Designing a nanobody loop for a mixed aromatic and charged surface

How does a small binding domain hold a surface that is greasy in the middle and charged around the rim? The target is a chalcone isomerase family protein from the bacterium Hirschia, and the site offers tyrosines, a tryptophan and aliphatic side chains beside lysines, arginines and glutamates. Greasy side chains want greasy partners, charged ones want opposite charges, and a loop must supply both without crowding itself. The binder is a nanobody, which reaches its target mainly through three loops, CDR1, CDR2 and CDR3. All structures and outcomes here are computed, not measured, so whether any design really binds is unknown.

Target sequence: MFSSQIIFAISFLLLSPEAAAASEMTLQPVGKVKYSLGPFKLYTATLLAPNGVFSSDDTFDLELTYARNISAKKLANASIIEMARLNQKPESTFEPLRQPLVICFGDVNKGDQITGRKQDKNRAEFYRNGALNCEIDHPNFSENFFSIWLSPEGRYPKKTARLLGLN

Starting nanobody: QVQLQESGGGLVQAGGSLRLSCAASGRISSISRMGWYRQAPGKERELVATIYDNGITDYADSVRGRFTIARDNAKNTVYLQMNSLNPEDTAVYYCNAYLAPLGFPISDDYWGQGTQVTVSS

Modelled complex:
Amino acid sequence: MFSSQIIFAISFLLLSPEAAAASEMTLQPVGKVKYSLGPFKLYTATLLAPNGVFSSDDTFDLELTYARNISAKKLANASIIEMARLNQKPESTFEPLRQPLVICFGDVNKGDQITGRKQDKNRAEFYRNGALNCEIDHPNFSENFFSIWLSPEGRYPKKTARLLGLN
Amino acid sequence: QVQLQESGGGLVQAGGSLRLSCAASGRISSISRMGWYRQAPGKERELVATIYDNGITDYADSVRGRFTIARDNAKNTVYLQMNSLNPEDTAVYYCNAYLAPLGFPISDDYWGQGTQVTVSS
Repeated sequence: MFSSQIIFAISFLLLSPEAAAASEMTLQPVGKVKYSLGPFKLYTATLLAPNGVFSSDDTFDLELTYARNISAKKLANASIIEMARLNQKPESTFEPLRQPLVICFGDVNKGDQITGRKQDKNRAEFYRNGALNCEIDHPNFSENFFSIWLSPEGRYPKKTARLLGLN
Repeated sequence: QVQLQESGGGLVQAGGSLRLSCAASGRISSISRMGWYRQAPGKERELVATIYDNGITDYADSVRGRFTIARDNAKNTVYLQMNSLNPEDTAVYYCNAYLAPLGFPISDDYWGQGTQVTVSS
């Protein structure tokens, strides 16, 4: 019953060979990095990009597989703090993003996967365990948010280099 | 497992100055942000000032120009120089520290026990 029909609903979007060819730019792994606080594993991040090569102008996925239970409020708060730090702006600048981030992350349990998909500099989609959960569309959101992991000025520049496929 | 030890509170006349200190100790590799919050009787706790490990600061409008926050990263210590104090600055002042990275489930924020600042007219 479930085998037949849901899998091919997406073929509607790829009806022509040219449309299929244009959408065959599938995201491929660029780098994978484990983030820890001392001996405590927090999550593993995997960056996926077209042809396995990162460009800030392209769409990409940042896939976080959590090793611990973390509340949505803590995830949103940490994101706002790091965005403020990286952009050298007050935390109040990013406060409008708090509730959207709470919704888009949700509480995570050990083993959960949250994937952020950058659509453009302003928009990102959030997937929980493969299912689309929400979207954030806010000026410069994707640039600010993904910089937490992808900026060389971030907290872990060697991990960023590895995530970007540079090591 | 971070402990915050505040000092420097007390009684001071209006127009005077105080310097608060807060030292962090325990199992820490780095502290992303340290800061001061205050709570006056009958009011909600409010931000006073924050400072990040890269030196970026933020101040509440009510204290901007009068208070200065600074940190010594080597000592994991934050200071609040409070000048031109007025009676409306009377409150319990709380030190706050936030550790990175994202999502550490047992330490979102750490808080001190608070130090009383009383400004008499």

Residues are numbered sequentially along each chain, not by an antibody scheme. The starting design has no confident modelled pose, so its contacts cannot be described. It is the first baseline, and each edit is judged against the best design so far.

1. What happens when three loop residues change together: S29Q in CDR1, D53N in CDR2 and F104Y in CDR3? The old residues have no reliable contacts to list. The combination is predicted to be deleterious, and the baseline stays. The new residues have no trustworthy placement either, so the contacts explain nothing, and the blame cannot be divided among the three.

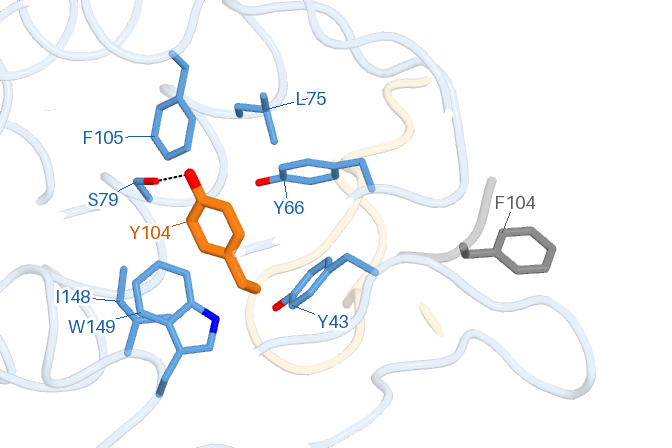
F104Y in close-up, with the old side chain gray, the new one orange and target residues including Y43, Y66, I148 and W149 blue. Here and below, any dashes link polar atoms that lie close in one sampled model; the description keeps to bonds found in a majority of the models.

2. Proline 101 sits in CDR3, again without a dependable pose. What does P101M do, replacing a compact ring with a long, flexible, greasy chain? A predicted gain follows, and M101 joins the baseline. The model now places M101 against the target's Y35, L42 and Y156. A likely reason is that methionine's greasy length suits this aromatic and aliphatic patch.

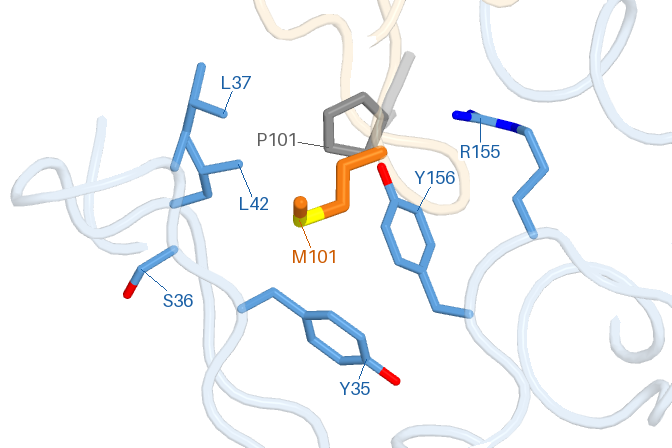
P101M in close-up, with target residues Y35, S36, L37, L42, R155 and Y156.

3. With a pose to inspect, F104 in CDR3 is seen packing against the target's L42, Y43, Y66, R68 and I70. Does F104Y, which adds a single hydroxyl, matter here? It is predicted to be neutral, so the baseline keeps F104. Y104 holds the same neighbours except R68. Both side chains are large and aromatic, which probably explains the small difference.

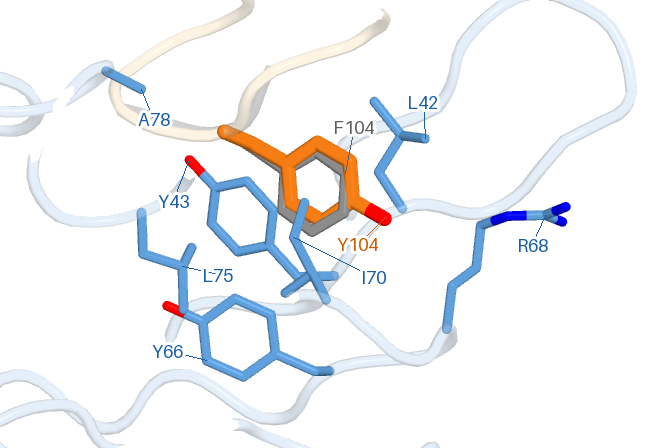
F104Y in close-up, with target residues including L42, Y43, Y66, R68 and I70.

4. In CDR2, N54 rests against the target's R85. If opposite charges attract, what should N54D do beside an arginine? The candidate takes a large predicted loss, and N54 stays. The edited design has no confident pose, so there are no new contacts to read. Charge alone would have suggested the reverse, and the contacts do not explain the result.

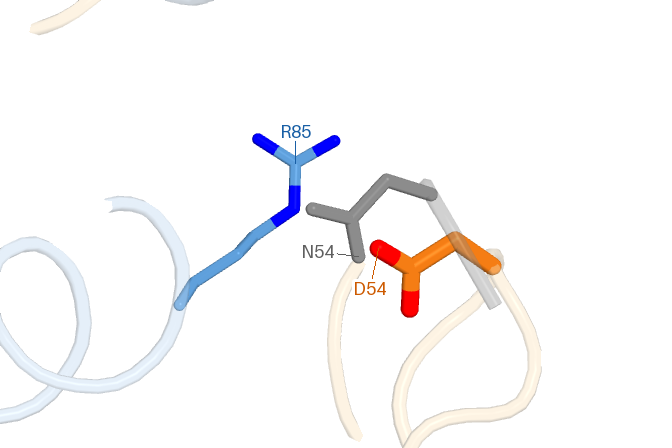
N54D in close-up, with target residue R85.

5. L102, next to M101 in CDR3, packs on the target's Y35, I148 and Y156, while its backbone hydrogen-bonds to Y43 and W149. What does L102P change? The edit is predicted to be beneficial, and P102 enters the baseline. P102 still packs on Y35 and Y156 and keeps the backbone bond to Y43, but the contacts with I148 and W149 go, as does a salt bridge from the binder's D53 to the target's R155. Fewer contacts accompany a better prediction, so the contact list does not explain this gain.

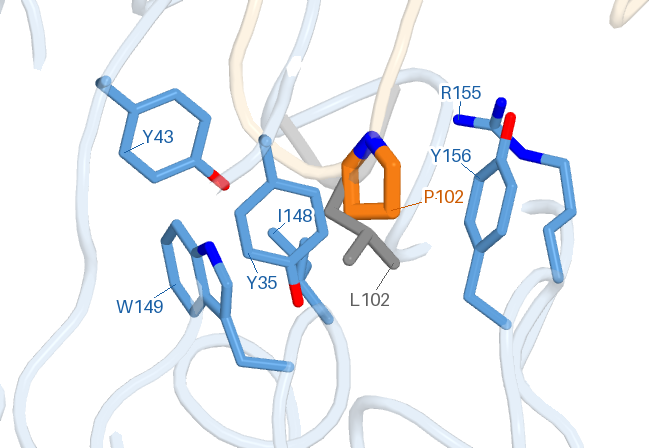
L102P in close-up, with target residues Y35, Y43, I148, W149, R155 and Y156.

6. Can a residue matter when it has no steady contact with the target? S107, late in CDR3, is such a residue, and S107Q gives it a longer polar side chain. The prediction is a loss, and S107 is kept. Q107 finds no steady contact either, so nothing at the interface accounts for the change.

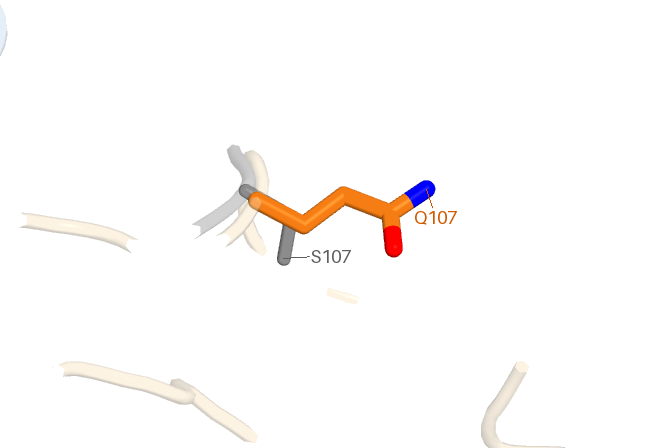
S107Q in close-up, with no target residue near enough to be drawn.

7. Now three edits arrive at once: Y52V in CDR2, with Y98F and F104G in CDR3. Y52 packs on the target's R85 and hydrogen-bonds to E91, Y98 packs on I81, and F104 covers L42, Y43, Y66, R68 and I70. Can a design afford to trim all this? The set brings a predicted gain, and all three edits are carried forward. V52 keeps R85, F98 reaches N77, A78 and I81, and G104 only grazes L42, L75 and A78. Elsewhere, D53 forms a salt bridge with R155, I56 packs on K89, and D58 hydrogen-bonds to the backbone of E91, while S32 and A100 lose contacts with R155. The new polar contacts may help offset what was trimmed, but no single edit can take the credit.

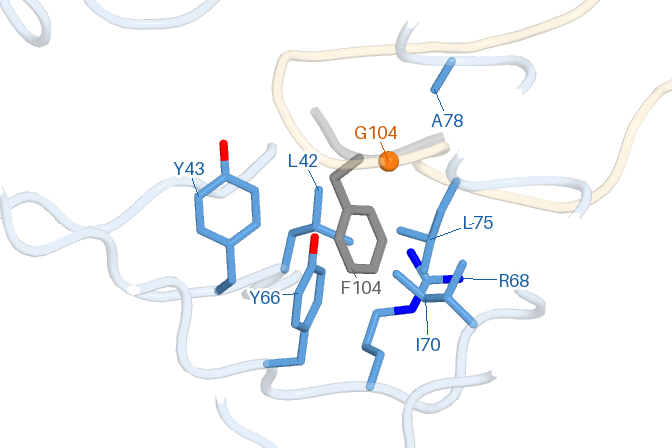
F104G in close-up, with target residues including L42, Y43, Y66, R68 and I70.

8. G103 has no side chain, and its backbone hydrogen-bonds to the target's Y66. On a surface this aromatic, is G103Y a good match? The candidate is predicted to be strongly deleterious, and the glycine remains. Y103 makes only a light contact with Y43. The bond to Y66 is gone, and so are P105's packing on I70 and I106's backbone bond to R68, though D108 now packs on K74. Probably there is too little room here for a large ring.

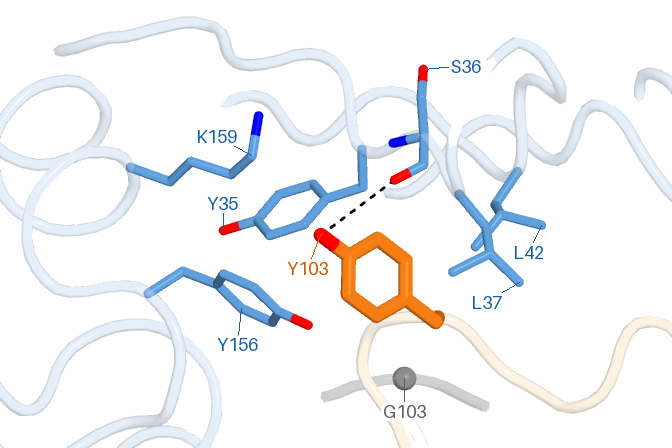
G103Y in close-up, with target residues Y35, S36, L37, L42, Y156 and K159.

9. In CDR1, S32 lightly touches the target's I81, E82 and R155. Would S32Y turn that touch into a firmer hold? The model forecasts a large loss, and S32 stays. No confident pose survives, so no new contacts can be described. The much greater size of tyrosine is a plausible cause, though without a pose it remains a guess.

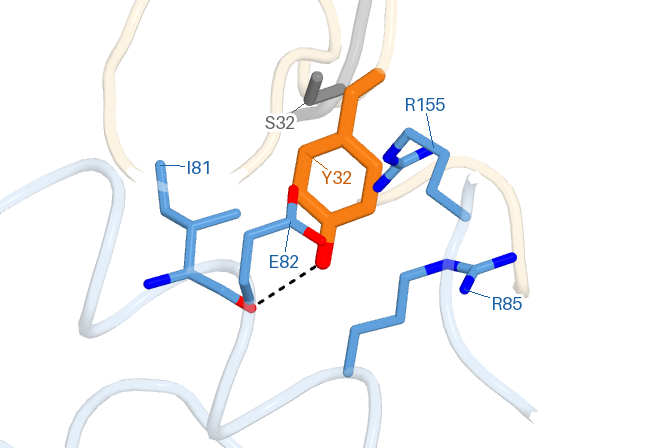
S32Y in close-up, with target residues I81, E82, R85 and R155.

10. P102 now packs on the target's Y35, I148, W149 and Y156, with its backbone bonded to Y43. What does P102H do, bringing a polar aromatic ring to the same place? It is predicted to be severely deleterious, so P102 is retained. H102 packs only on A78. G103 loses its backbone bond to Y66, and P105 loses its packing on I70 and K74. The broad loss of contact with the aromatic patch likely accounts for much of this.

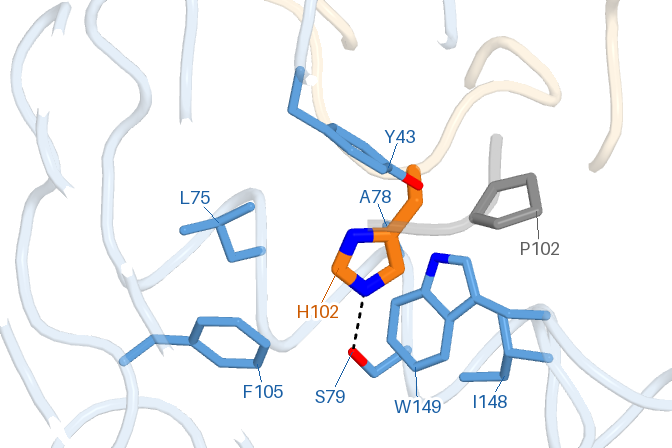
P102H in close-up, with target residues including Y43, L75, A78, I148 and W149.

11. P105 packs on the target's I70 and K74, and its backbone hydrogen-bonds to R68. What follows from P105A, which cuts the side chain to a single methyl? A predicted gain, and A105 joins the baseline. A105 merely brushes L37, L42, I70 and K74. Around it, F98 now packs on K74, M101 on L37 and P102 on E82, while P102 loses Y35, I106 its backbone bond to R68, and D108 a salt bridge with K74. The smaller residue may let its neighbours settle better, though the exchange of contacts is mixed.

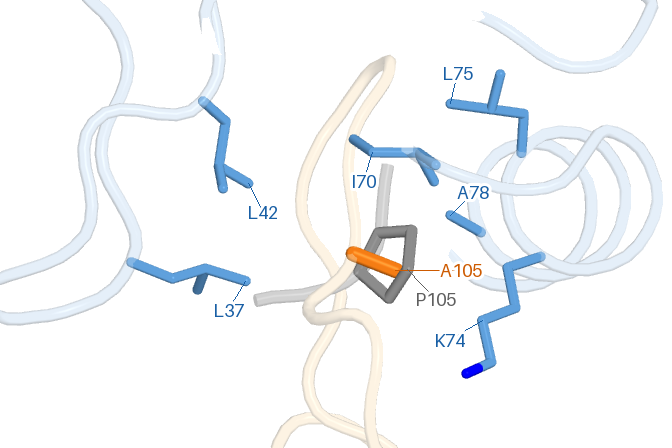
P105A in close-up, with target residues L37, L42, I70, K74, L75 and A78.

12. T50 in CDR2 packs on the target's E91 and hydrogen-bonds to it. Does T50R, offering a full positive charge to that glutamate, do more? The edit is predicted to be neutral, and T50 stays. R50 does form the salt bridge with E91, but it also lies near the target's R98, which carries the same charge. Attraction and repulsion may roughly cancel. Near K74, D108 gains a salt bridge as D109 loses one.

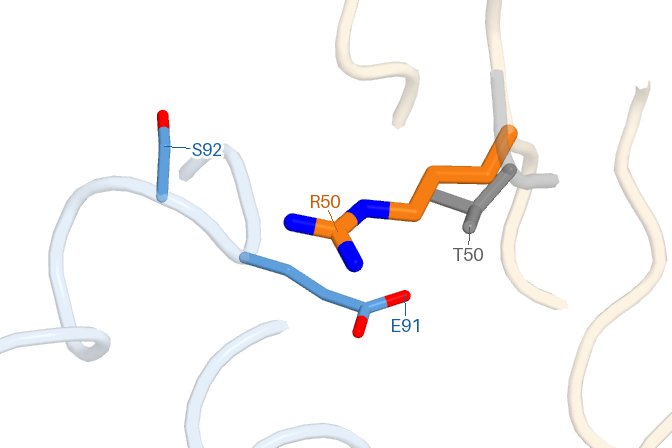
T50R in close-up, with target residues E91 and S92.

13. Consider L99E, G103V and G104T together in CDR3. L99 grazes the target's L37, G103 gives its backbone bond to Y66, and G104 lightly touches L42, Y43, I70, L75 and A78. Can the loop absorb all three? The model predicts a heavy loss, and none is kept. E99 has no steady contact, V103 packs on I148, R155 and Y156 with a backbone bond to Y43, and T104 packs on I148 and W149. Meanwhile M101 loses Y35 and S36, and F98 loses K74. That lost packing may contribute, but the blame cannot be assigned to one edit.

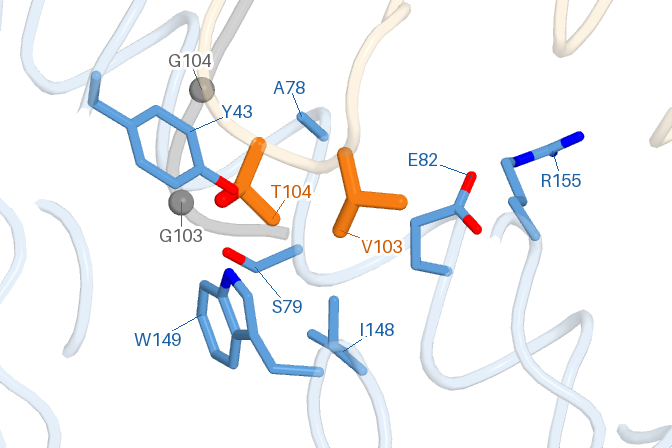
G103V and G104T in close-up, with target residues including Y43, I148, W149 and R155.

14. D108 sits lightly beside the target's K74, a negative charge near a positive one. Is that charge needed, or will D108P serve as well? The prediction barely moves: the edit is neutral, and D108 stays. P108 touches K74 just as lightly, while S107 exchanges its backbone bond to K74 for packing on it. Position 108 probably carries little of the interface.

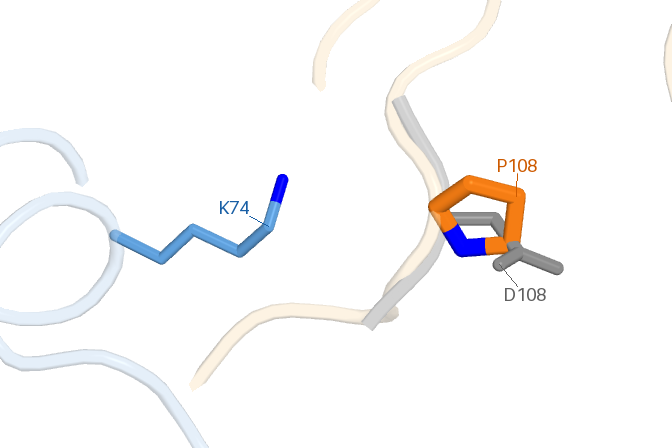
D108P in close-up, with target residue K74.

15. R33 in CDR1 packs on the target's I81, hydrogen-bonds to N77 and forms a salt bridge with E91. Since lysine is also positive, is R33K a fair substitute? It is predicted to be highly deleterious, and R33 is kept. K33 retains I81 and the salt bridge, and adds packing on E91, but the bond to N77 disappears. Charge alone seems not to be enough, and the lost hydrogen bond is a likely part of the cost.

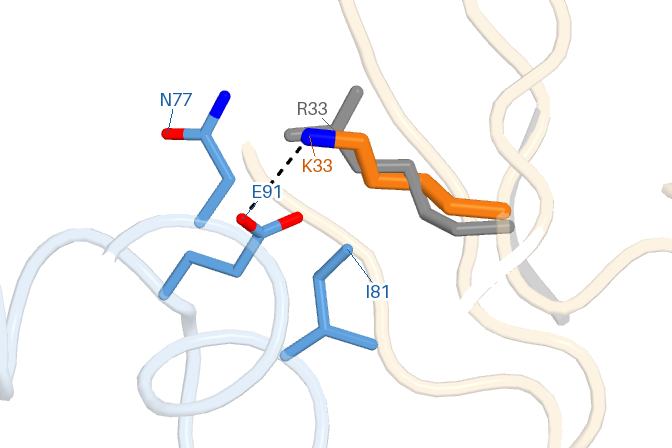
R33K in close-up, with target residues N77, I81 and E91.

16. P102 now packs on the target's E82, I148, W149 and Y156, with its backbone bonded to Y43. What if P102L restores the starting residue, greasy and larger? A large predicted loss results, and P102 holds its place. L102 still packs on I148, W149 and Y156, regains Y35 and keeps the backbone bond, so its own contacts do not explain the outcome. Elsewhere M101 loses Y35 and S36, and F98 loses K74, which may be part of the cost.

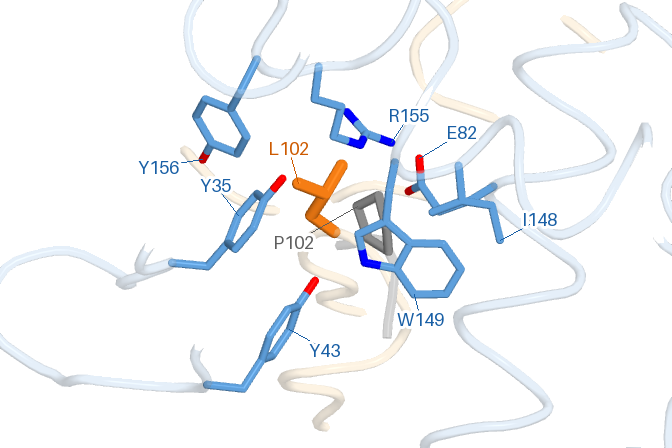
P102L in close-up, with target residues including Y35, Y43, I148, W149 and Y156.

17. S32 now just grazes the target's R155. Could S32W, with the largest side chain of all, find a use for the space? The computed verdict is strongly deleterious, and serine stays. W32 does pack on I81, E82 and R155, yet F98 loses K74, A100 loses A78 and P102 loses E82. The bulk probably gains its own contacts by disturbing the CDR3 residues.

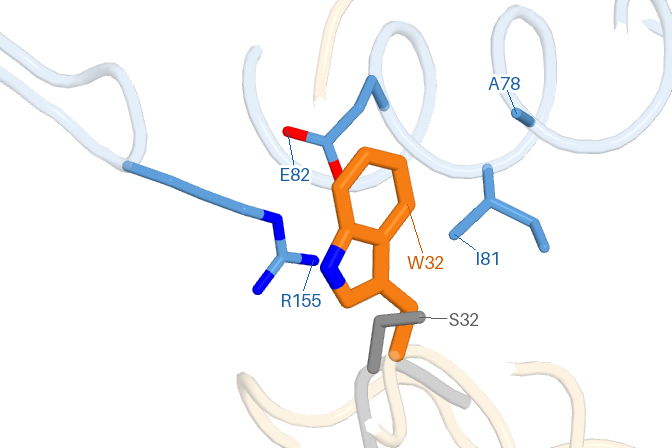
S32W in close-up, with target residues A78, I81, E82 and R155.

18. G103 still offers only its backbone, bonded to the target's Y66. What does G103R do with a long, charged side chain there? A large predicted loss is the answer, and the glycine is kept. R103 finds no steady contact, the Y66 bond is lost, and so are V52's contact with I81, F98's with K74 and A100's with A78. D108 gains a salt bridge with K74, which evidently does not compensate. Size is again a likely problem.

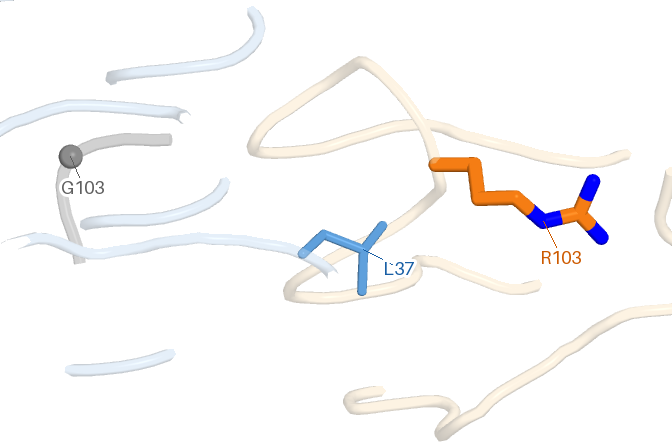
G103R in close-up, with target residue L37.

The overall best is therefore the baseline that took in P105A, carrying P101M, L102P, Y52V, Y98F, F104G and P105A. Against the starting design it shows a large predicted gain, with a confident modelled interface.

Best design: QVQLQESGGGLVQAGGSLRLSCAASGRISSISRMGWYRQAPGKERELVATIVDNGITDYADSVRGRFTIARDNAKNTVYLQMNSLNPEDTAVYYCNAFLAMPGGAISDDYWGQGTQVTVSS

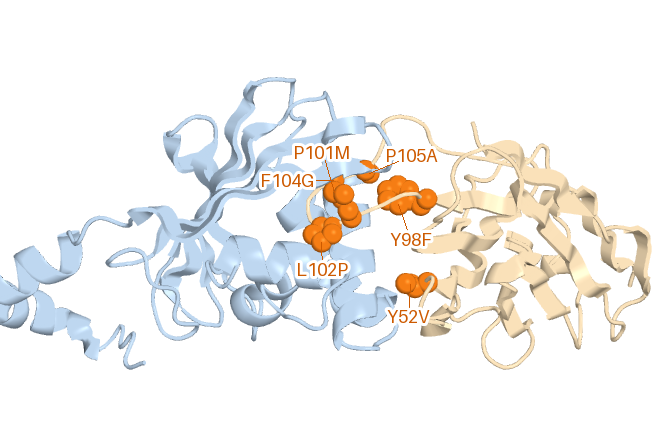
The whole complex, with the target pale blue, the binder pale orange and the side chains that differ from the start as orange spheres.

What, then, does this target want from a binder? At its greasy centre, the predictions favor a long, flexible, greasy side chain at 101, where methionine lies among Y35, L37, L42 and Y156. They favor proline at 102, since both histidine and leucine are much worse there, although leucine's contacts do not show why. They favor glycine at 103, where tyrosine and arginine each fail alone and valine fails in company. Alanine does better than proline at 105.

At the charged rim, the predictions favor arginine at 33, which serves both N77 and E91, and asparagine at 54 beside R85. D53 and D109 supply negative charges to the target's arginines and K74, though neither has been tested alone. Small serines look best at 32 and 107. Positions 50 and 108 are more tolerant, at least of the single change tried at each. The merits of V52, F98 and G104 remain tied together, because they arrived as a set.

What the predictions advise against is bulk at 32 or 103, and trusting charge matching by itself: N54D, T50R and R33K all look reasonable on charge, and none is predicted to help. Nor is a longer contact list a reliable guide, as W32 and L102 both show.